# Antibody replacements against dTDP-6-deoxy-3,4-keto-hexulose

The target, dTDP-6-deoxy-3,4-keto-hexulose from Candidatus Planktophila lacus: MNDVLLQDLDVISDDRGQLTVIEIQKTFKILLSRVFFIQTDGLTTRGGHAHRLCNQIFICNSGSVNVLCSDSKEITNYYLQDSTFALFVPKGIWVELEFQSPALITVLCDQPYMEAEYIRDVESFNLEKSI

The starting antibody Fv, numbered sequentially along each chain: VH: EVQLVESGGGLVQPGGSLRLSCAASGFDISDYAIHWVRQAPGKGLEWVASIRTSTGSTSYADSVKGRFTISADTSKNTAYLQMNSLRAEDTAVYYCARMVFLRFHLGFLYWGQGTLVTVSS VL: DIQMTQSPSSLSASVGDRVTITCRASQSIFDRLAWYQQKPGKAPKLLIYSASSLLSGVPSRFSGSRSGTDFTLTISSLQPEDFATYYCQQIDVYRNNRVTFGQGTKVEIK

Co-folded model of the target and the binder:
């Protein structure tokens, strides 16, 4: 998926533990507006929508997740685990999160919550991408 | 308007080679994954191979890996299946099909009519 | 690879009967299962995608359901045009969209 970016994160480890850093504006050229977290026991899905305006960054803090992305023509899977990657998913990409096991996900957004900018219907998504 | 037309089937001896074509119209093959699915006479559907033309990524069923090569020529809007070291069990009708995004599921909405490959002495 | 175990391999039924066909996935595929109908000499025809979503133009007597890794295609009242072979299909989006079909179920007139 050409517009989706998988970024390695710098992890600094010492005898106290690990520190992971994301320089949001420097790395992804977005201004953070909203953060939310997903915690799940596994064997479930989240998402199932696209955004007209919002760009998002996904980080798997604990466990693992499969992030399925579509531009309406193909699906690409991005596997995230244990704070090793940040996945930048721009606006106009359909996203679903699939959890096979327990996980904690952080989602960074450059828009406030606005229902009007969500595309929750696949037929609408396909139509908008064809225009 | 979306159409897929297979060609290149025929009779071939065991150990021989054959190249199938899947000519696409009504869409740009560079934008989609193309799959080959085969069906031996009186048998079920068996997935054979796929190509994701945007990345050049390919996948093959274990039964054909190392013998078959899927490719695409975007300038001709055509996908190909090069079949080498053919065996009697490769006798089948070969379909090409386009995956479509259907509610975060990929399904085969568009199929060609198939081309028959017979591997016989 | 994810295995799809489809049953029965064949069945005989009369017009008006309720027909049930099942597929079991060897691991969780969530809702990524499609059902196809195929008549002799024809390419398969997609009926149901995402386990339970009916493709536009497919008669409402067809329905699909999921319970965990068990998937069911139901024809509520069999019609003469429904005598065909049915296949389930999964796609493994974790493994570069590898595809597996069930073995098929032939529905024959009794």
């Amino acid at each position: 998926m050409n517009d989706v970016l998988l970024q390695d994160l710098d992890v600094i480890s010492d005898d106290r533990g690990q520190l992971t850093v994301i320089e949001i504006q420097k790395t992804f050229k977005i201004l953070l507006s909203r953060v939310f977290f997903i915690q799940t026991d596994g064997l479930t899905t989240r998402g199932g929508h696209a955004h007209r305006l919002c760009n998002q960054i996904f980080i798997c803090n604990s466990g693992s997740v499969n992030v399925l992305c579509s531009d309406s023509k193909e699906i690409t899977n991005y596997y995230l685990q244990d704070s090793t990657f940040a996945l930048f998913v721009p606006k106009g990409i359909w996203v679903e999160l699939e959890f096979q096991s327990p996980a904690l996900i952080t989602v960074l957004c450059d828009q406030p919550y606005m229902e009007a900018e969500y595309i929750r219907d696949v037929e609408s998504f396909n139509l908008e991408k064809s225009i | 308007e979306v159409q897929l037309v297979e060609s290149g089937g025929g009779l071939v001896q065991p150990g021989g080679s054959l190249r199938l074509s899947c000519a696409a119209s009504g869409f740009d093959i560079s934008d989609y994954a193309i799959h080959w699915v085969r069906q031996a006479p009186g048998k079920g559907l068996e997935w054979v191979a796929s190509i994701r033309t945007s990345t050049g990524s390919t996948s093959y069923a274990d039964s054909v890996k190392g013998r078959f090569t899927i490719s695409a020529d975007t300038s001709k809007n055509t996908a190909y299946l090069q079949m080498n070291s053919l065996r009697a069990e490769d006798t089948a009708v070969y379909y090409c099909a386009r995956m479509v995004f259907l509610r975060f599921h990929l399904g085969f909405l568009y199929w060609g009519q198939g081309t028959l490959v017979t591997v016989s002495s | 690879d994810i295995q799809m175990t489809q049953s029965p391999s064949s069945l005989s039924a009369s017009v008006g009967d309720r027909v049930t066909i099942t597929c079991r996935a060897s691991q969780s595929i969530f809702d990524r299962l499609a059902w196809y109908q195929q008549k002799p000499g024809k390419a398969p025809k997609l009926l149901i995608y995402s386990a339970s979503s009916l493709l536009s133009g497919v008669p409402s007597r067809f329905s699909g359901s999921r319970s965990g890794t068990d998937f069911t295609l139901t024809i509520s009242s069999l019609q003469p045009e429904d005598f065909a072979t049915y296949y389930c299909q999964q796609i493994d989006v974790y493994r570069n969209n590898r595809v597996t079909f069930g073995q098929g179920t032939k529905v024959e007139i009794k």

All structures and effects on binding here are computed estimates, not measurements.

## The heavy-chain loops and their light-chain neighbors

Q: What does VH F104L+L106T do to the starting design?

A: Predicted binding is about unchanged, so the start remains the working design. In CDR-H3, leucine at 104 keeps the phenylalanine's contacts with target W94 and E96 but loses L68 and I75. Threonine at 106 also lets go of target I75. A new hydrogen bond from VL N97 to that residue's backbone may compensate.

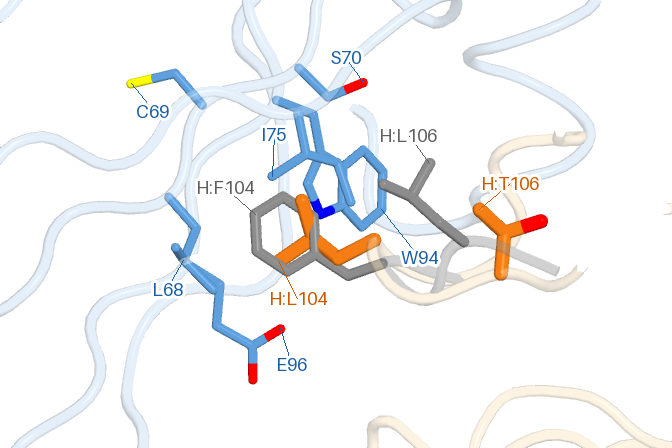
VH F104L+L106T near target L68, I75, W94 and E96, with old side chains gray, new ones orange and target residues blue. In every panel, a dashed line is a polar contact in that particular model; a bond that most other predictions lack is treated as absent in the text.

Q: How does VH R52Y + VL Y94E fare?

A: It is predicted to diminish binding and is dropped. Tyrosine at VH 52 still touches target E74 but loses arginine's salt bridge to it and hydrogen bond to the I75 backbone. Glutamate at VL 94 holds only target N66, giving up L68, E98 and Q100. Either loss could be responsible.

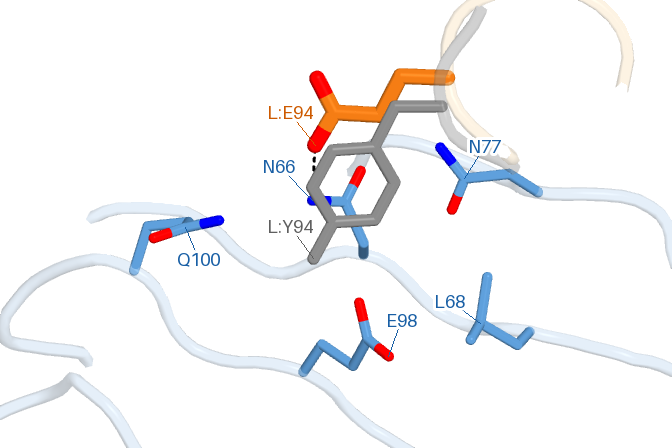
VL Y94E with target N66, L68, E98 and Q100.

Q: What follows from VH D31L+S54A?

A: The predicted effect is neutral, and the working design stands. VH 31 in CDR-H1 loses its salt bridge to target K73, and VH 54 in CDR-H2 its hydrogen bond to target E74. These polar links seem dispensable, perhaps because water can satisfy the same groups.

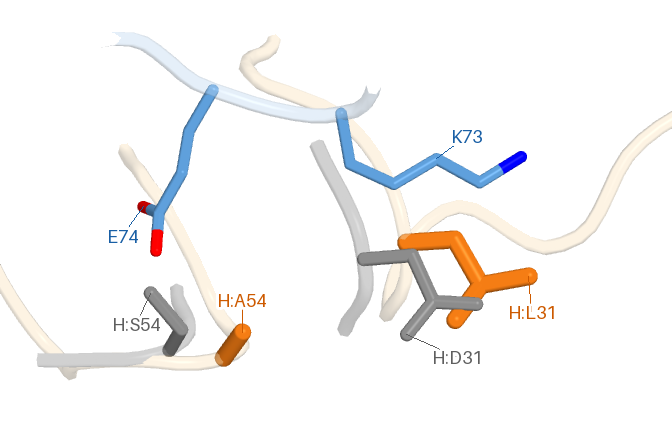
VH D31L+S54A beside target K73 and E74.

Q: And VH D31F + VL F30Y?

A: This pair is computed to be unfavorable and is set aside. Phenylalanine at VH 31 rests against target K73 without a salt bridge. Tyrosine at VL 30, in CDR-L1, gains a hydrogen bond to the target F99 backbone but loses T44 and Q100. Since the previous step tolerated losing the bridge, suspicion falls on VL 30, though the new VH ring could also matter.

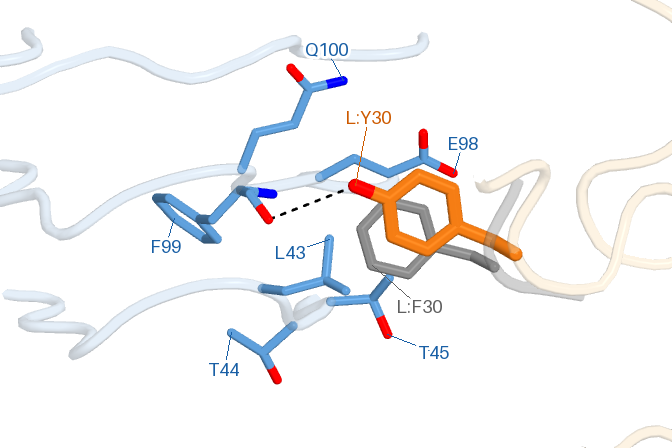
VL F30Y with target L43, T44, T45, F99 and Q100.

## CDR-H3 and CDR-L3

Q: What comes of VH V100A+R103G?

A: It is predicted to boost binding and becomes the working design. VH 100 has no lasting target contact before or after. Arginine at VH 103 lies against target V122, whereas glycine only grazes I75, E96 and V122. VL N97 gains a hydrogen bond to the target I75 backbone, but it does so in rejected variants too. Less bulk may let CDR-H3 settle, though neither replacement is tested alone.

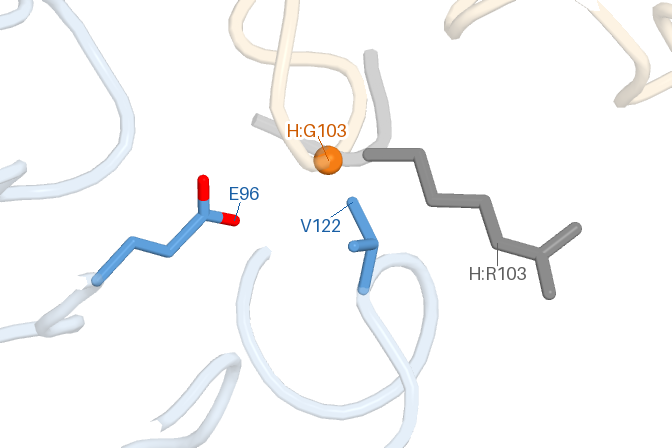
VH R103G near target E96 and V122.

Q: How does VH Y32F + VL Y94D compare?

A: It is far inferior by the score and is discarded. In the working design, VH Y32 touches target K73, while VL Y94 meets target N66, N77 and Q100 and hydrogen-bonds to E98 and Q100. The variant cannot be placed reliably, so its contacts are unknown. A short, acidic aspartate near target E98 is a plausible cause.

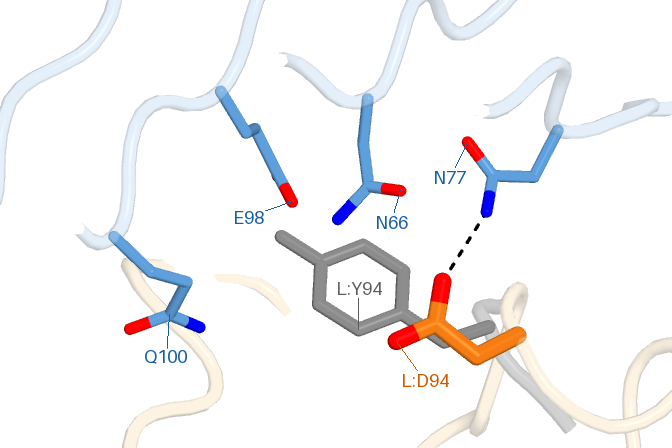
VL Y94D with target N66, N77, E98 and Q100.

Q: What is the effect of VH L106Y+G107S?

A: Predicted binding holds about level, and neither replacement is kept. Tyrosine at 106 lies against target I75 as leucine does, and 107 stays out of steady contact. Nearby, VH F101 loses target W94, V122 and F125 with no evident net cost.

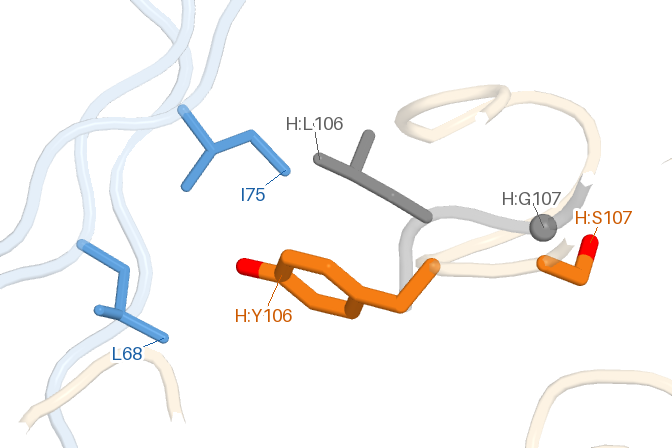
VH L106Y+G107S near target L68 and I75.

Q: What happens with VH G103A + VL Y94R?

A: The predicted effect is strongly negative, so the working design stays. Alanine at VH 103 only brushes target V122. Arginine at VL 94 might seem suited to target E98, yet it touches only N66 and loses tyrosine's hydrogen bonds. Charge apparently cannot substitute for the ring and hydroxyl, although the alanine may share the blame.

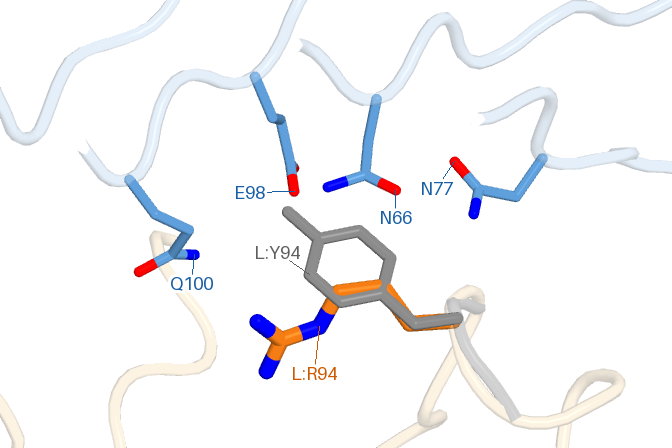
VL Y94R with target N66, N77, E98 and Q100.

Q: Where does VH L106Y+L109D lead?

A: It is computed to be favorable and becomes the working design. Tyrosine at 106 keeps leucine's contact with target I75 and adds a hydrogen bond to its backbone. VH F101 gains target K73 and E74, the VL S28 backbone bonds to target Q100, and VH D31 and Y32 release K73.

VH 109 makes no steady target contact as either residue. Because L106Y brought no gain alongside G107S, the partner replacement seems to matter, perhaps by shaping the loop.

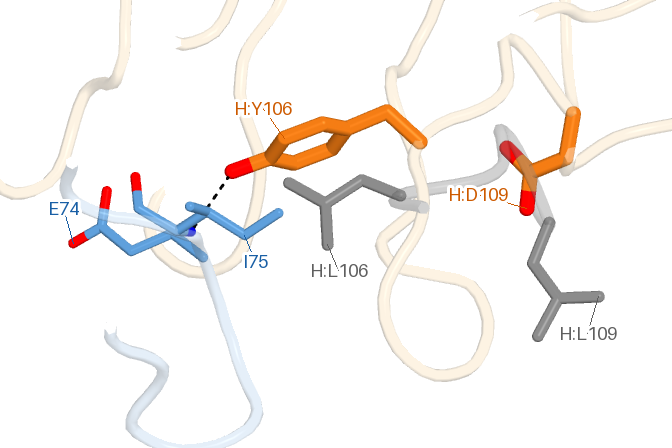
VH L106Y+L109D near target E74 and I75.

## CDR-L1 and the heavy-chain contacts

Q: How does VH F101H + VL R32Y perform?

A: It is predicted to diminish binding sharply and is rejected. VH F101 normally spans target S70 and S72 through I75, and VL R32 forms a salt bridge with target E98. No dependable arrangement emerges for the variant. The smaller, more polar ring or the missing charge could each explain this.

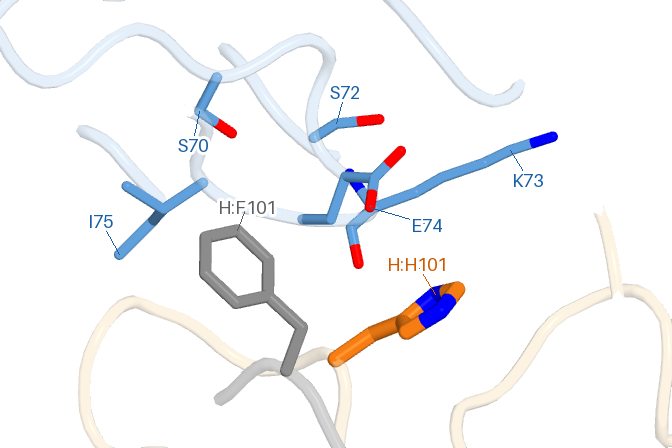
VH F101H, laid onto the earlier design's pose, with target S70 and S72 through I75.

Q: What about VH R52N + VL F30W?

A: The pair is computed to be highly unfavorable and is not kept. Asparagine at VH 52 loses the salt bridge and hardly reaches target K73 and E74. Tryptophan at VL 30 retains target L43, T44, T45 and E98 and adds a hydrogen bond to E98, but both it and VL S28 lose Q100. The new bond evidently does not offset the losses.

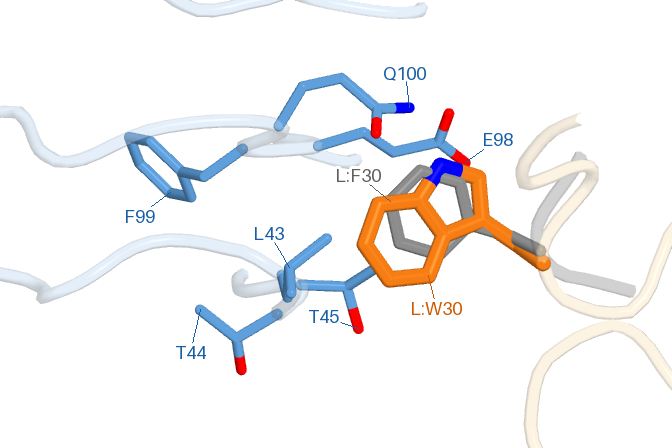
VL F30W with target L43, T44, T45, E98 and Q100.

Q: What does VH F101Y+G103I bring?

A: The predicted effect is heavily negative, and the working design is retained. Tyrosine at 101 keeps only target K73 and E74. Isoleucine at 103 trades glycine's backbone hydrogen bond to target N126 for contacts with S70, W94, V122 and F125. VH F104 meanwhile loses target L68, S70 and I75, suggesting that the added bulk displaces the loop's aromatic rings.

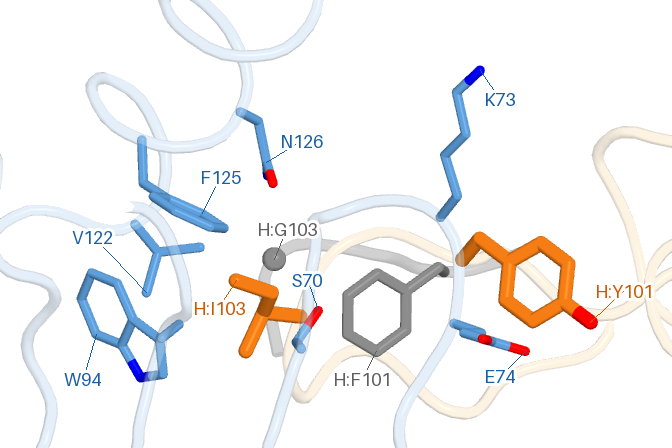
VH F101Y+G103I with target S70, K73, E74, W94, V122 and N126.

Q: How does VH G103L + VL Y94E turn out?

A: It is much inferior by the score and is abandoned. It replaces the glycine bonded to target N126 and the tyrosine that meets target N66, N77 and E98. The modelled complex is too uncertain to show new contacts, but crowding at VH 103 and repulsion from target E98 are both plausible.

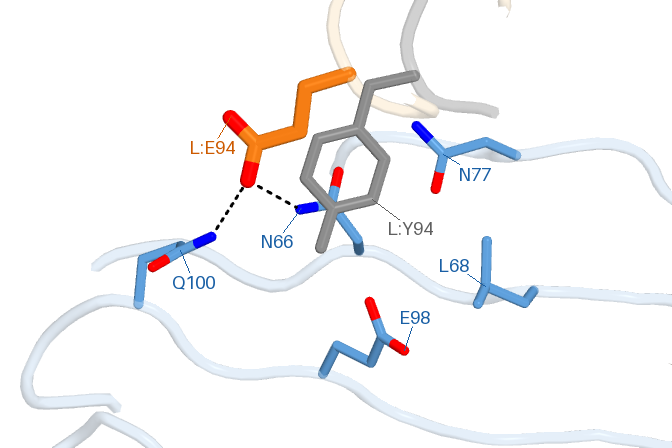
VL Y94E with target N66, N77 and E98.

Q: What results from VH G103S + VL R32N?

A: It is predicted to diminish binding greatly and is dropped, with no trustworthy placement on the target. Even serine may disturb the backbone that bonds to target N126, while neutral asparagine cannot reproduce the salt bridge to target E98. The two effects cannot be separated.

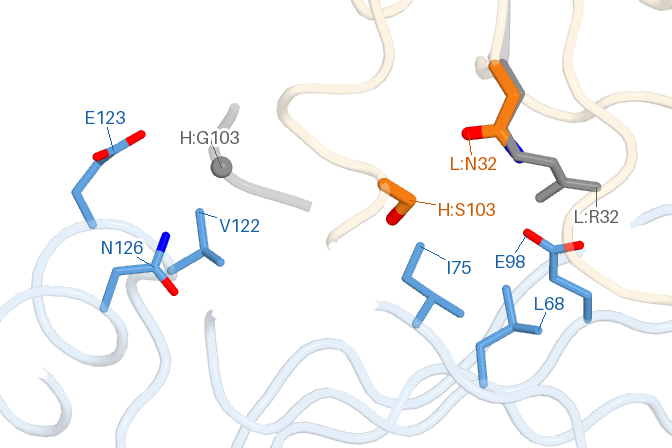
VH G103S + VL R32N, laid onto the earlier design's pose, near target E98, V122 and N126.

Q: What does VL F30L+R32M do?

A: It is computed to be very unfavorable, leaving the working design in place. CDR-L1 gives up both the ring covering target L43, T44, T45, E98 and Q100 and the charge paired with E98. The variant's position is unresolved, and hydrophobic character alone appears insufficient here.

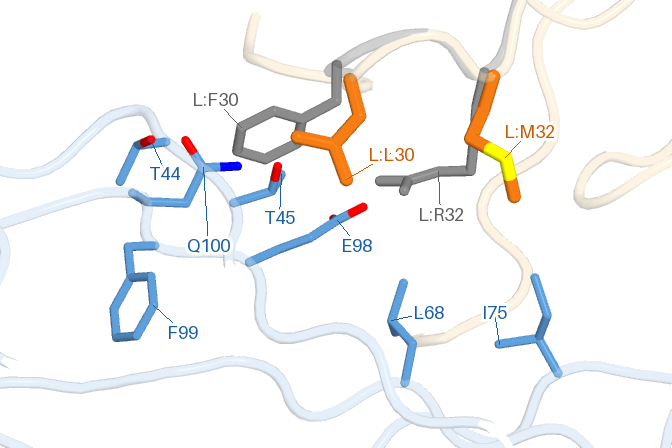
VL F30L+R32M, laid onto the earlier design's pose, near target T44, T45, E98 and Q100.

## The whole interface

The best design carries VH V100A+R103G+L106Y+L109D. It is far superior to the start by the score, and its interface is predicted with confidence.

Its sequence: VH: EVQLVESGGGLVQPGGSLRLSCAASGFDISDYAIHWVRQAPGKGLEWVASIRTSTGSTSYADSVKGRFTISADTSKNTAYLQMNSLRAEDTAVYYCARMAFLGFHYGFDYWGQGTLVTVSS VL: DIQMTQSPSSLSASVGDRVTITCRASQSIFDRLAWYQQKPGKAPKLLIYSASSLLSGVPSRFSGSRSGTDFTLTISSLQPEDFATYYCQQIDVYRNNRVTFGQGTKVEIK

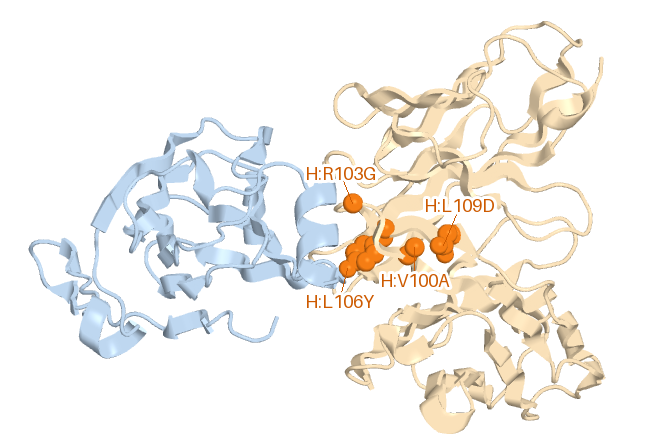
The final complex, target pale blue and binder pale orange, with side chains that differ from the start as orange spheres.

Replacements always come in pairs, so preferences at single positions are inferences. In CDR-H3, the predictions favor aromatic rings on the surface around target I75: VH F101 along S70 and S72 through I75, VH F104 across L68, W94 and E96 (though leucine seems tolerated), and VH Y106 bonding to the I75 backbone. They favor glycine at VH 103, with alanine at VH 100 and aspartate at VH 109 outside the contact surface.

They also favor arginines facing the target's glutamates, VH R52 at E74 and VL R32 at E98. Around target E98, they prefer phenylalanine at VL 30 and tyrosine at VL 94. The polar contacts of VH D31 and S54 look optional.

The changes they disfavor are removing either arginine, putting a charge at VL 94, altering the rings at VL 30 or VH 101, and restoring a side chain at VH 103.